# Binder mutations at a helical face of Pseudomonas syringae glutamyl-tRNA amidotransferase

A helical serine, flanked by hydrophobic side chains, lies at the center of this site on glutamyl-tRNA amidotransferase from Pseudomonas syringae. The starting design is a three-helix minibinder of 68 residues. All structures and outcomes here are computed rather than measured, and may not reflect real binding.

Target sequence, possibly a single domain: MERRKVPASSIAKYKNKLPDQLLKYWADHGWTGYADGLFWTVNPQDYESIISNWIPNTELDQTEKYHVIARGAFGVLYVWGEKGGHCLNISSYAGRYYSFANPFTGEKLGLGAQVFFSSLNPAYNDLSDLFKPALEKLGPLKSDEMYGFVPALALGGPMELKNLQKVKAIEHLYPRHKPHLAKNEDGV

Starting binder: MSKEIQEKLFELKQALVKKLLAADSKAESDKIFADFLKKKFKVIKSANPTEEPTDENLESPIMQKAIQ

Folding the sequences together gives this model.
């Protein structure tokens, strides 16, 4: 599995913005893929423009700064608010984002990082059991790749294995249409 | 993954959150995490009885526990 060493400059950039427990995870493990590339830790700096395209001029954007800390193989983005912790997900393939309450805030932000990583569920990142078929057909992902629908679902492409390709994640993660805030029916 | 397994994992997470919010010390939190990870691993193993968990497959709860 591809593992990238986290530079000291990146640790310094996010000090006092992300909890020390998350930065320790970066120092110990780097930015890497898990479960054959089903889930990835990422450099949030690479996602700054993506965030600004998903939640511009929204109540969320006005309340705090947000950072993408992880990405699923199909382009779910896990978003960390500097005050709210893990309180936002972006389902890029669906054109939607979901906000939710996170009880681990303030002095408990570090505990929230531990909960985030310890409670990962592979099913949350697998799209209709397409991961194993996509891995078999398209091959393993590199750290800058995802399985993306081409054409996108928003443009009429089907949600099927035959419509999946390996794509460059950053290029594929921008919204196709004005993003839609979905009702939060479930927590993280 | 079956809906039943997903519901079990959700229930374990809800219990983890509730216990951690009530915990008064790091030592208590560490025990709560250890118990949670053991139960989560058992549920995941029951869903994949022929597959042994490894760092390469799931970044298993065992590895996350070892990091903490």
């Amino acid at each position: 599995m591809e593992r990238r060493k986290v530079p000291a400059s990146s640790i310094a950039k996010y000090k006092n913005k992300l909890p020390d427990q998350l930065l320790k995870y970066w120092a110990d493990h780097g930015w890497t893929g898990y479960a054959d590339g089903l889930f990835w830790t990422v450099n949030p700096q690479d996602y700054e423009s993506i965030i600004s395209n998903w939640i511009p001029n929204t109540e969320l954007d006005q309340t705090e700064k947000y950072h993408v800390i992880a990405r699923g193989a199909f382009g779910v983005l896990y978003v960390w608010g500097e005050k709210g912790g893990h309180c936002l997900n972006i389902s890029s393939y669906a054109g939607r984002y979901y906000s939710f309450a996170n009880p681990f805030t303030g002095e408990k932000l570090g505990l929230g990082a531990q909960v985030f990583f310890s409670s990962l569920n592979p099913a949350y990142n697998d799209l209709s059991d397409l991961f194993k078929p996509a891995l078999e057909k398209l091959g393993p992902l590199k750290s800058d790749e995802m399985y993306g629908f081409v054409p996108a679902l928003a443009l009429g492409g089907p949600m099927e294995l035959k419509n999946l390709q390996k794509v460059k994640a950053i290029e594929h993660l921008y919204p196709r249409h004005k993003p839609h805030l979905a009702k939060n029916e479930d927590g993280v | 993954m079956s809906k039943e397994i997903q519901e079990k994992l959700f229930e374990l997470k809800q219990a983890l959150v509730k216990k951690l919010l009530a915990a008064d010390s790091k030592a208590e939190s560490d025990k709560i995490f250890a118990d949670f990870l053991k139960k989560k691993f058992k549920v995941i193993k029951s869903a994949n009885p022929t597959e042994e968990p490894t760092d390469e497959n799931l970044e298993s709860p065992i590895m996350q526990k070892a990091i903490q």

The central serine, target Ser118, meets Phe33, Phe36 and Leu37 of binder helix 2, and its backbone accepts a hydrogen bond from binder Lys40. Helix 1 runs from target Ala123 to a hydrophobic patch formed by Pro103, Phe104 and Leu111. Each variant is made from the running best, initially the starting design, and compared with it. Mutations always refer to the binder and are carried forward only where stated.

## The Ser118–Ala123 stretch and the binder's periphery

Introducing Gln6Asn, Leu9Met, Lys40Leu and Glu59Phe lowers predicted affinity. In a shifted pose, binder Asn6 and Met9 engage target Asn121, and Phe59 reaches target Tyr34. Leucine at position 40 cannot reproduce the lysine's hydrogen bonds to the target backbone at Ser118 and Leu120, a loss that may outweigh these gains.

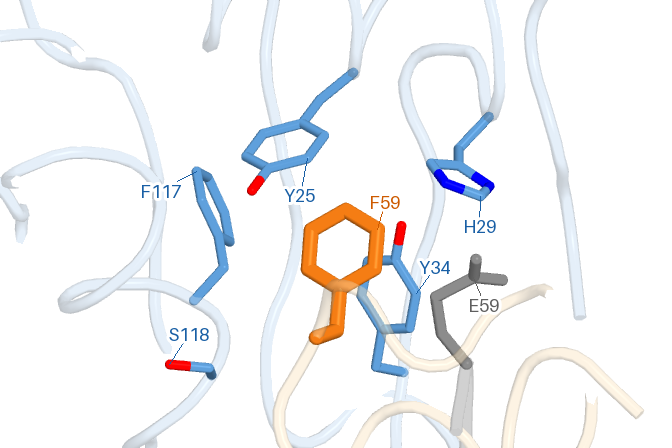
Glu59Phe near target Tyr25, His29 and Tyr34, with the old binder laid onto the new pose, the old side chain gray, the new one orange and target residues blue. The close-ups each come from a single predicted structure, whose polar contacts are dashed; the text goes by what most predictions agree on, which may be fewer bonds.

Following Lys13Phe and Gln64Arg, the complex shows greatly impaired predicted binding. Lys13 of helix 1 originally rests against target Ser119, while Gln64 of helix 3 has no stable partner. The variant cannot be placed reliably, so its contacts offer no explanation.

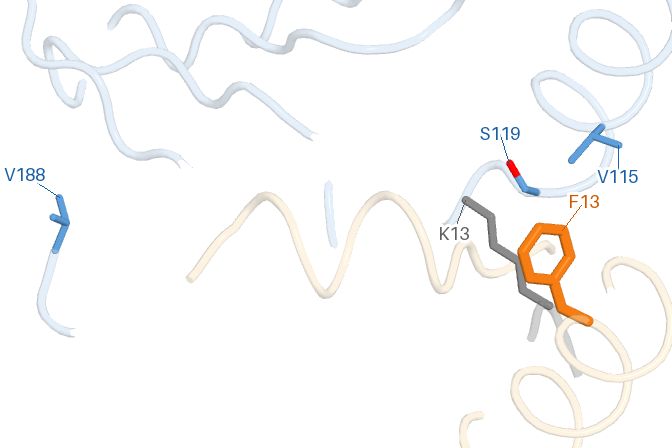
Lys13Phe with target Val115, Ser119 and Val188.

For Leu9Asn with Leu58Tyr, the prediction is strongly unfavorable. Position 58 in helix 3 gives up its packing against target Pro122, and both new side chains only graze the target. The binder moves, bringing its Met63 onto target Tyr34 and Phe117 but drawing its Leu20 and Phe33 off target Leu111, plausibly a costly exchange.

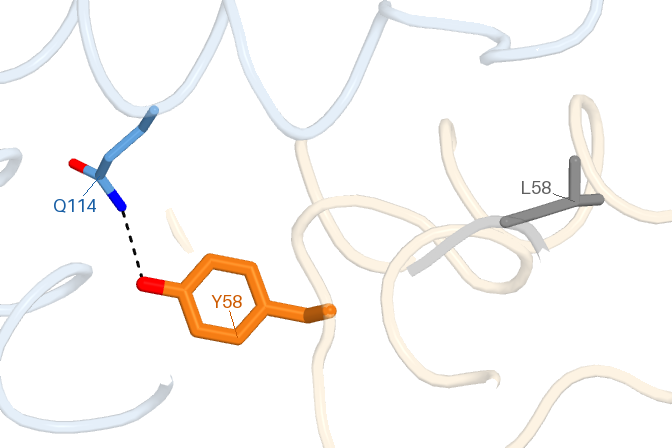
Leu58Tyr, superposed on the new pose, with target Gln114.

Consider Ser29Asn, Ser60Asp and Gln64Glu, which together improve predicted binding. Position 29 in helix 2 still only brushes target Leu111, and neither new acid in helix 3 finds a steady partner. Binder Leu9 settles against target Asn121, but the contacts scarcely explain the gain. This variant becomes the running best.

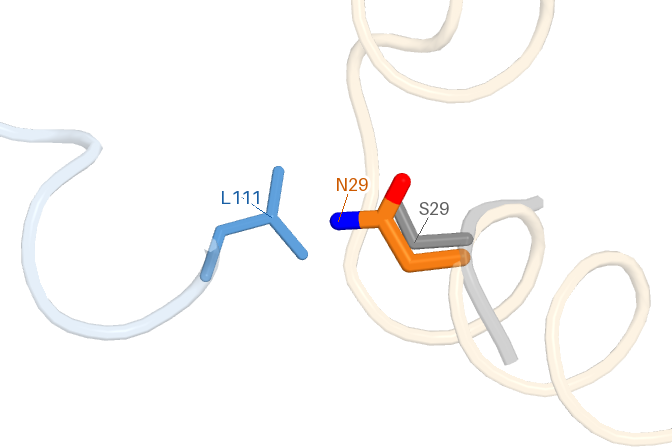
Ser29Asn beside target Leu111.

Introducing Lys3Ile, Pro53Ile and Glu59Asp leaves predicted affinity about the same. Although the pose changes, these positions, in helix 1, a loop and helix 3 respectively, make no lasting target contact before or after mutation.

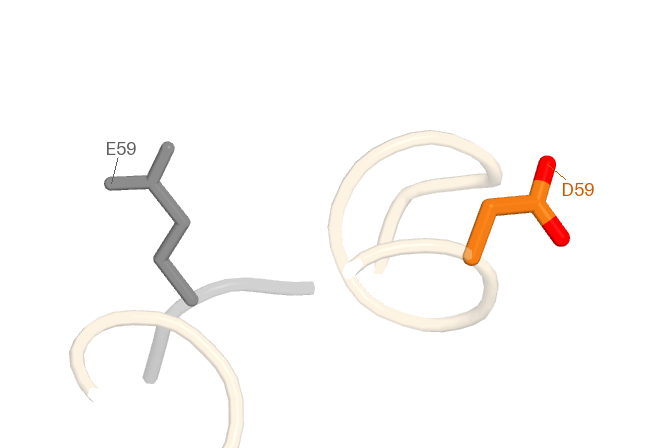
Glu59Asp, superposed on the new pose, with no target residue close enough to draw.

## The binder's termini, helix 3 and the central face

Following Met1Val, Lys13Leu and Ile67Tyr, modelled binding is impaired. Position 67 in the binder's tail moves from a light touch on target Gln114 to packing against Phe100 and Asn102–Phe104, with a hydrogen bond to Asn102. Binder Leu13 still meets target Ser119, but position 1 loses target Pro122 and Leu9 loses target Asn121. The shifted pose may gain one edge of the site at the expense of the other.

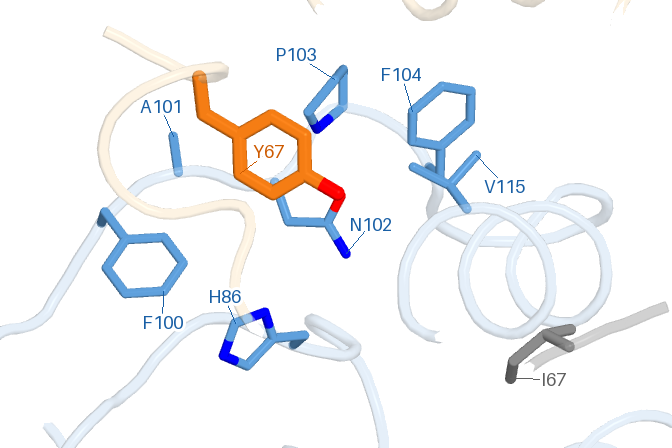
Ile67Tyr, superposed on the new pose, with target Phe100, Asn102, Pro103 and Phe104.

For Glu59Asp with Pro61Val, both in helix 3, the prediction is favorable. The binder repositions, and its previously unengaged position 59 hydrogen-bonds to target Gln21, Tyr25 and Gln114. Binder Asp60 and Met63 reach target His29, and Glu64 forms a salt bridge with target Arg3. Val61 has no steady target contact. Because Glu59Asp made none of these bonds in the earlier variant that retained Pro61, removing the proline may help the helix present its acids. Both mutations are carried forward.

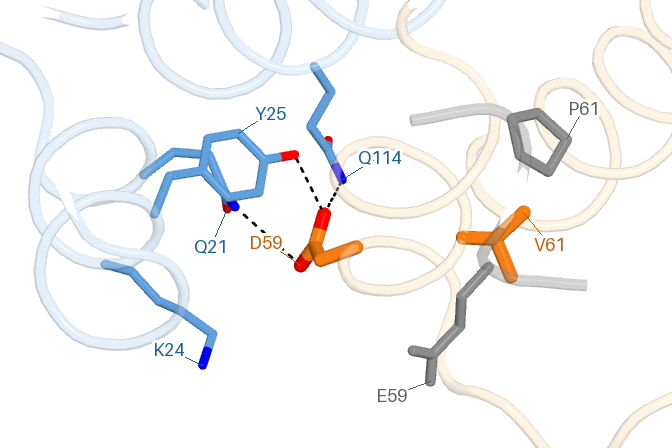
Glu59Asp and Pro61Val, superposed on the new pose, with target Gln21, Lys24, Tyr25 and Gln114.

Consider Leu9Trp, Phe33Tyr and Ile62Leu, which sharply worsen predicted binding. In the running best, Phe33 covers target Leu111, Gln114, Val115 and Ser118, Ile62 meets target Gln114, Phe117 and Ser118, and Leu9 is marginal. No dependable pose emerges for the variant. Disturbed central packing is plausible, but no single mutation can be blamed.

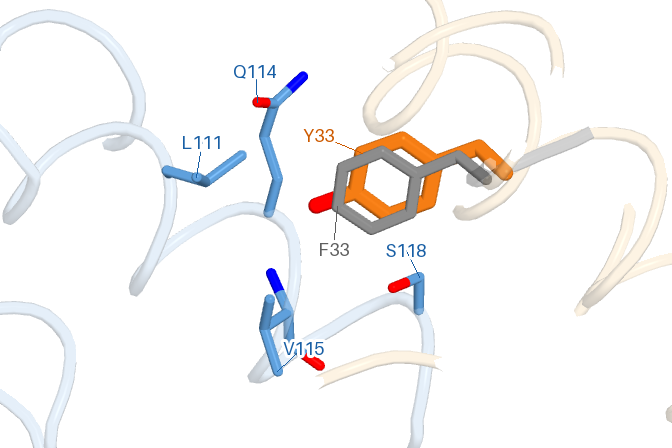
Phe33Tyr with target Leu111, Gln114, Val115 and Ser118.

Introducing Leu16Ala, Leu21Phe and Ile67Ser greatly decreases predicted affinity. In helix 1, Ala16 sheds only faint contacts and Phe21 keeps the leucine's partners. Ile67, however, had been lodged against target Tyr34, Phe39, Phe117 and Leu120, and the small, polar serine abandons this hydrophobic cluster. That loss probably contributes, as may the broken bonds from binder Glu64 to target Arg3 and His29.

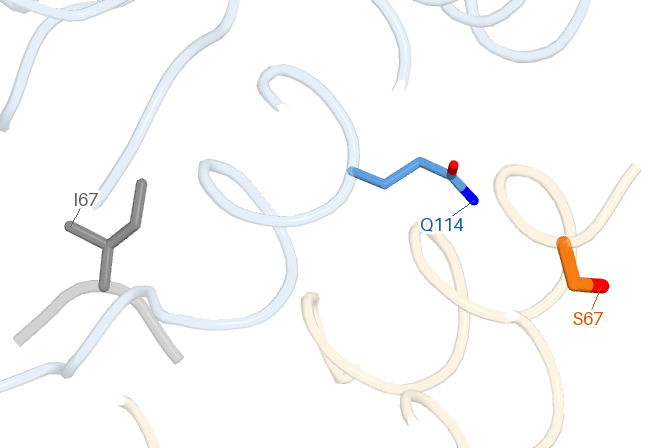
Ile67Ser, superposed on the new pose, with target Gln114.

Following Met63Tyr and Ala66Thr in helix 3, computed binding is much weaker. The flexible methionine fits against target Tyr25, His29 and Phe117, whereas the tyrosine holds no contact, perhaps because its rigid ring cannot fit there. Binder Thr66 takes over Tyr25 and Phe117 in an altered pose, while Asp59 loses its hydrogen bond to target Gln21.

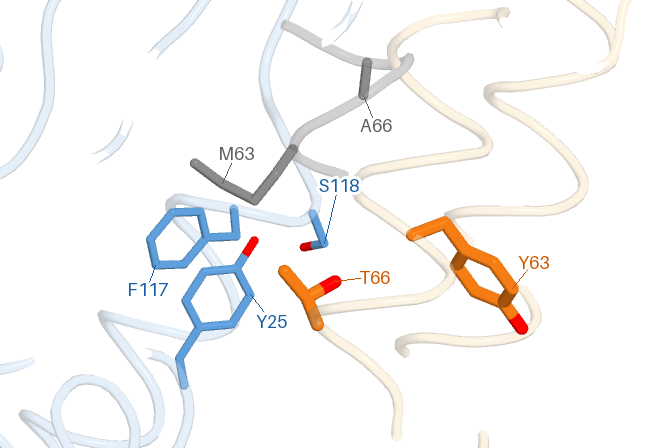
Met63Tyr and Ala66Thr, superposed on the new pose, with target Tyr25, Phe117 and Ser118.

## Helices 1 and 2 along the Leu111–Ala123 face

For Phe10Met with Leu16Tyr in helix 1, the prediction is strongly unfavorable. Position 10 stays out of the interface, while position 16 exchanges glancing contacts for a hydrogen bond to target Ser118. Binder Asp59 gains a salt bridge to target Lys24, but Glu64 loses its own to target Arg3. These trades do not readily explain so large a decline.

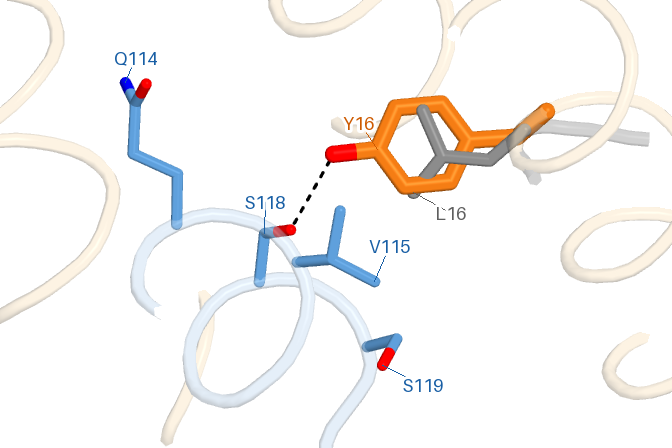
Leu16Tyr with target Gln114, Val115, Ser118 and Ser119.

Consider Gln6Leu, Lys8Glu, Asn29Gln and Phe33Leu, which leave predicted binding essentially unchanged. Leu6 loosens from target Ala123, Glu8 has no partner, and Gln29 stays on target Leu111. The smaller Leu33 retains only target Gln114, and Glu64 loses its polar bonds. New backbone hydrogen bonds from binder Leu20 and Leu21 to target Lys108 may compensate.

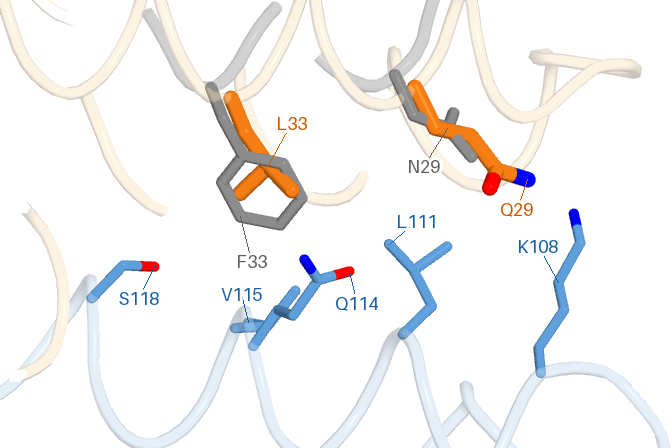
Phe33Leu and Asn29Gln with target Lys108, Leu111, Gln114, Val115 and Ser118.

Introducing Gln6Leu, Glu7Lys, Pro49Ala and Pro53Ile increases predicted affinity. Gln6 had rested against target Ala123, whereas Leu6 merely skims it and Asn121. The other positions remain outside the interface, so contacts do not account for the gain. Replacing the loop prolines might ease the placement of helix 3, although no variant isolates this. All four mutations enter the running best.

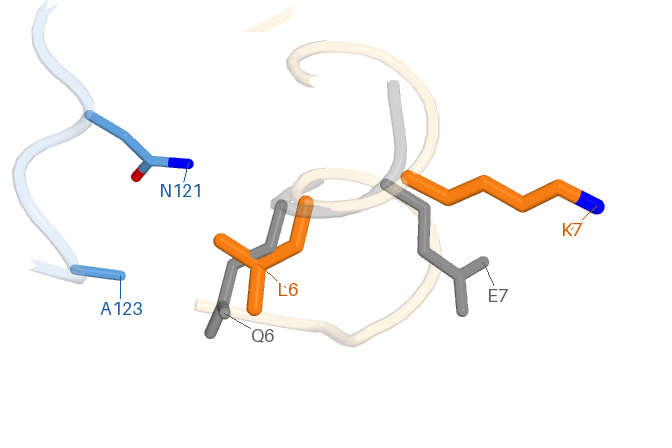
Gln6Leu and Glu7Lys with target Asn121 and Ala123.

Following Leu20Phe and Ala66Val, the complex shows severely impaired predicted binding. Both larger residues gain contacts: Phe20 in helix 1 adds target Val115, and Val66 in helix 3 reaches target Tyr34, Phe39 and Phe117. However, binder Leu21 leaves target Phe104, and the hydrogen bonds from Lys40 to target Leu120 and from Asp60 to target His29 disappear. The extra bulk may displace well-seated neighbors.

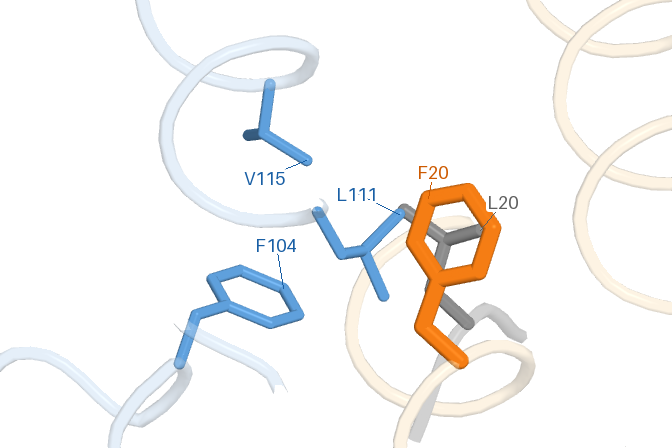
Leu20Phe with target Phe104, Leu111 and Val115.

For Phe33Tyr with Lys40Arg in helix 2, the prediction is unfavorable. Arg40 preserves the lysine's backbone hydrogen bonds and adds packing against target Ser119. Tyr33 bonds to the target backbone at Leu111 and Val115 but no longer packs against Leu111 or Ser118. Both variants containing Tyr33 fare poorly, suggesting that a hydroxyl is ill suited here, though neither tests it alone.

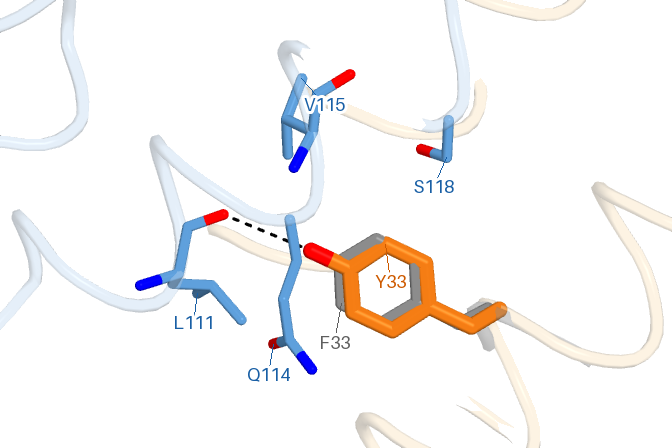
Phe33Tyr beside target Leu111, Gln114, Val115 and Ser118.

## The flanks at Phe104 and His29

Consider Leu21Met and Glu64Ile, which have little effect on predicted binding. Met21 keeps target Pro103 and Phe104 and adds Lys108. Ile64 still lies against target His29 but cannot form the glutamate's hydrogen bond or salt bridge. Binder Ile67 leaves most of its cluster, while Met63 reaches target Tyr34 and Ala66 meets target Ser118, so redistributed packing may offset the losses.

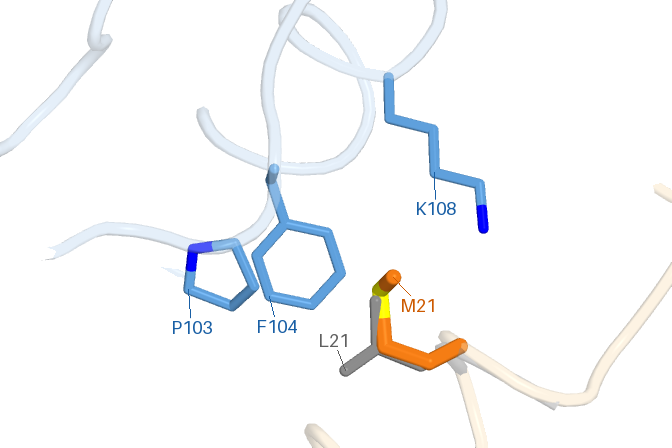
Leu21Met with target Pro103, Phe104 and Lys108.

Introducing Leu37Tyr, Asp60Phe and Glu64Thr greatly reduces predicted affinity. Tyr37 sits more fully against target Ser118, but positions 60 and 64 surrender their polar bonds around target His29 and Arg3 and move onto the hydrophobic cluster around Leu120. Binder Asp59 also loses target Gln21. Without the two acids, helix 3 appears to adopt a less favorable orientation.

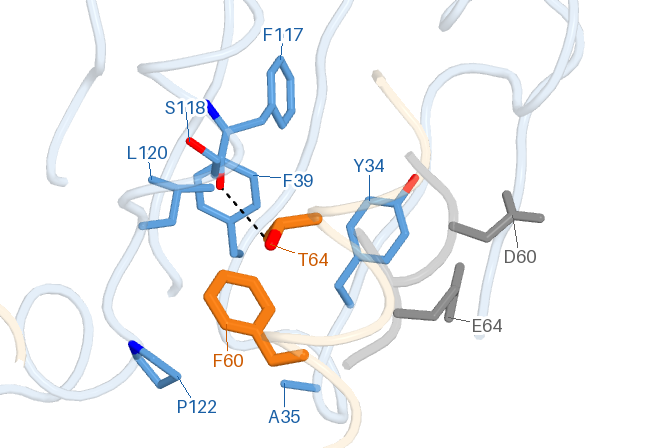
Asp60Phe and Glu64Thr, superposed on the new pose, with target Tyr34, Phe39, Phe117 and Leu120.

## The complete interface

The best design overall carries Gln6Leu, Glu7Lys, Ser29Asn, Pro49Ala, Pro53Ile, Glu59Asp, Ser60Asp, Pro61Val and Gln64Glu. Its interface is modelled with confidence, and its predicted binding is far better than that of the starting design.

Final binder: MSKEILKKLFELKQALVKKLLAADSKAENDKIFADFLKKKFKVIKSANATEEITDENLDDVIMEKAIQ

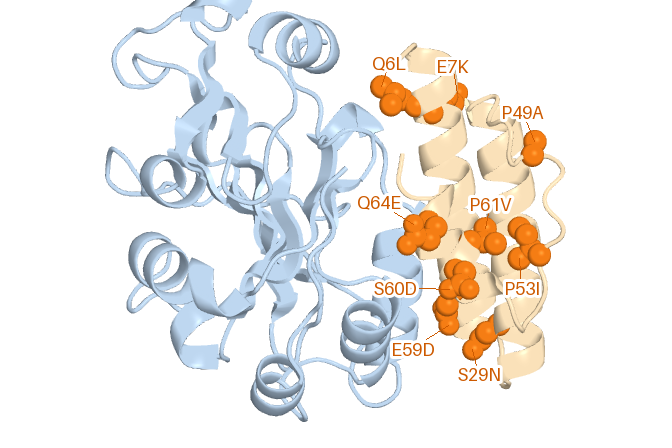
The final complex, with the target pale blue, the binder pale orange and side chains that differ from the start as orange spheres.

At the center of the site, the predictions favor nonpolar packing around target Ser118, supplied by binder Phe33, Phe36 and Ile62. Alongside them, a long hydrogen-bond donor at position 40 reaches the target backbone, and Lys13 rests on target Ser119. Aliphatic residues at binder positions 17, 20 and 21 cover the target's Phe104 patch.

On the other flank, they favor acids at binder positions 59 and 60 facing target Gln21, Tyr25, Gln114 and His29, together with valine rather than proline at 61. Binder Glu64 pairs with target Arg3 but appears replaceable. A flexible Met63 and a hydrophobic Ile67 suit the aromatic surface around target Phe117.

Because mutations are tested in groups, the cautions are inferences. The predictions argue against aromatic replacements at binder positions 13, 16, 20, 60 and 63, a tyrosine at 33, the loss of the donor at 40, and serine or tyrosine at 67. Added bulk tends to be unfavorable when its new contacts displace existing ones.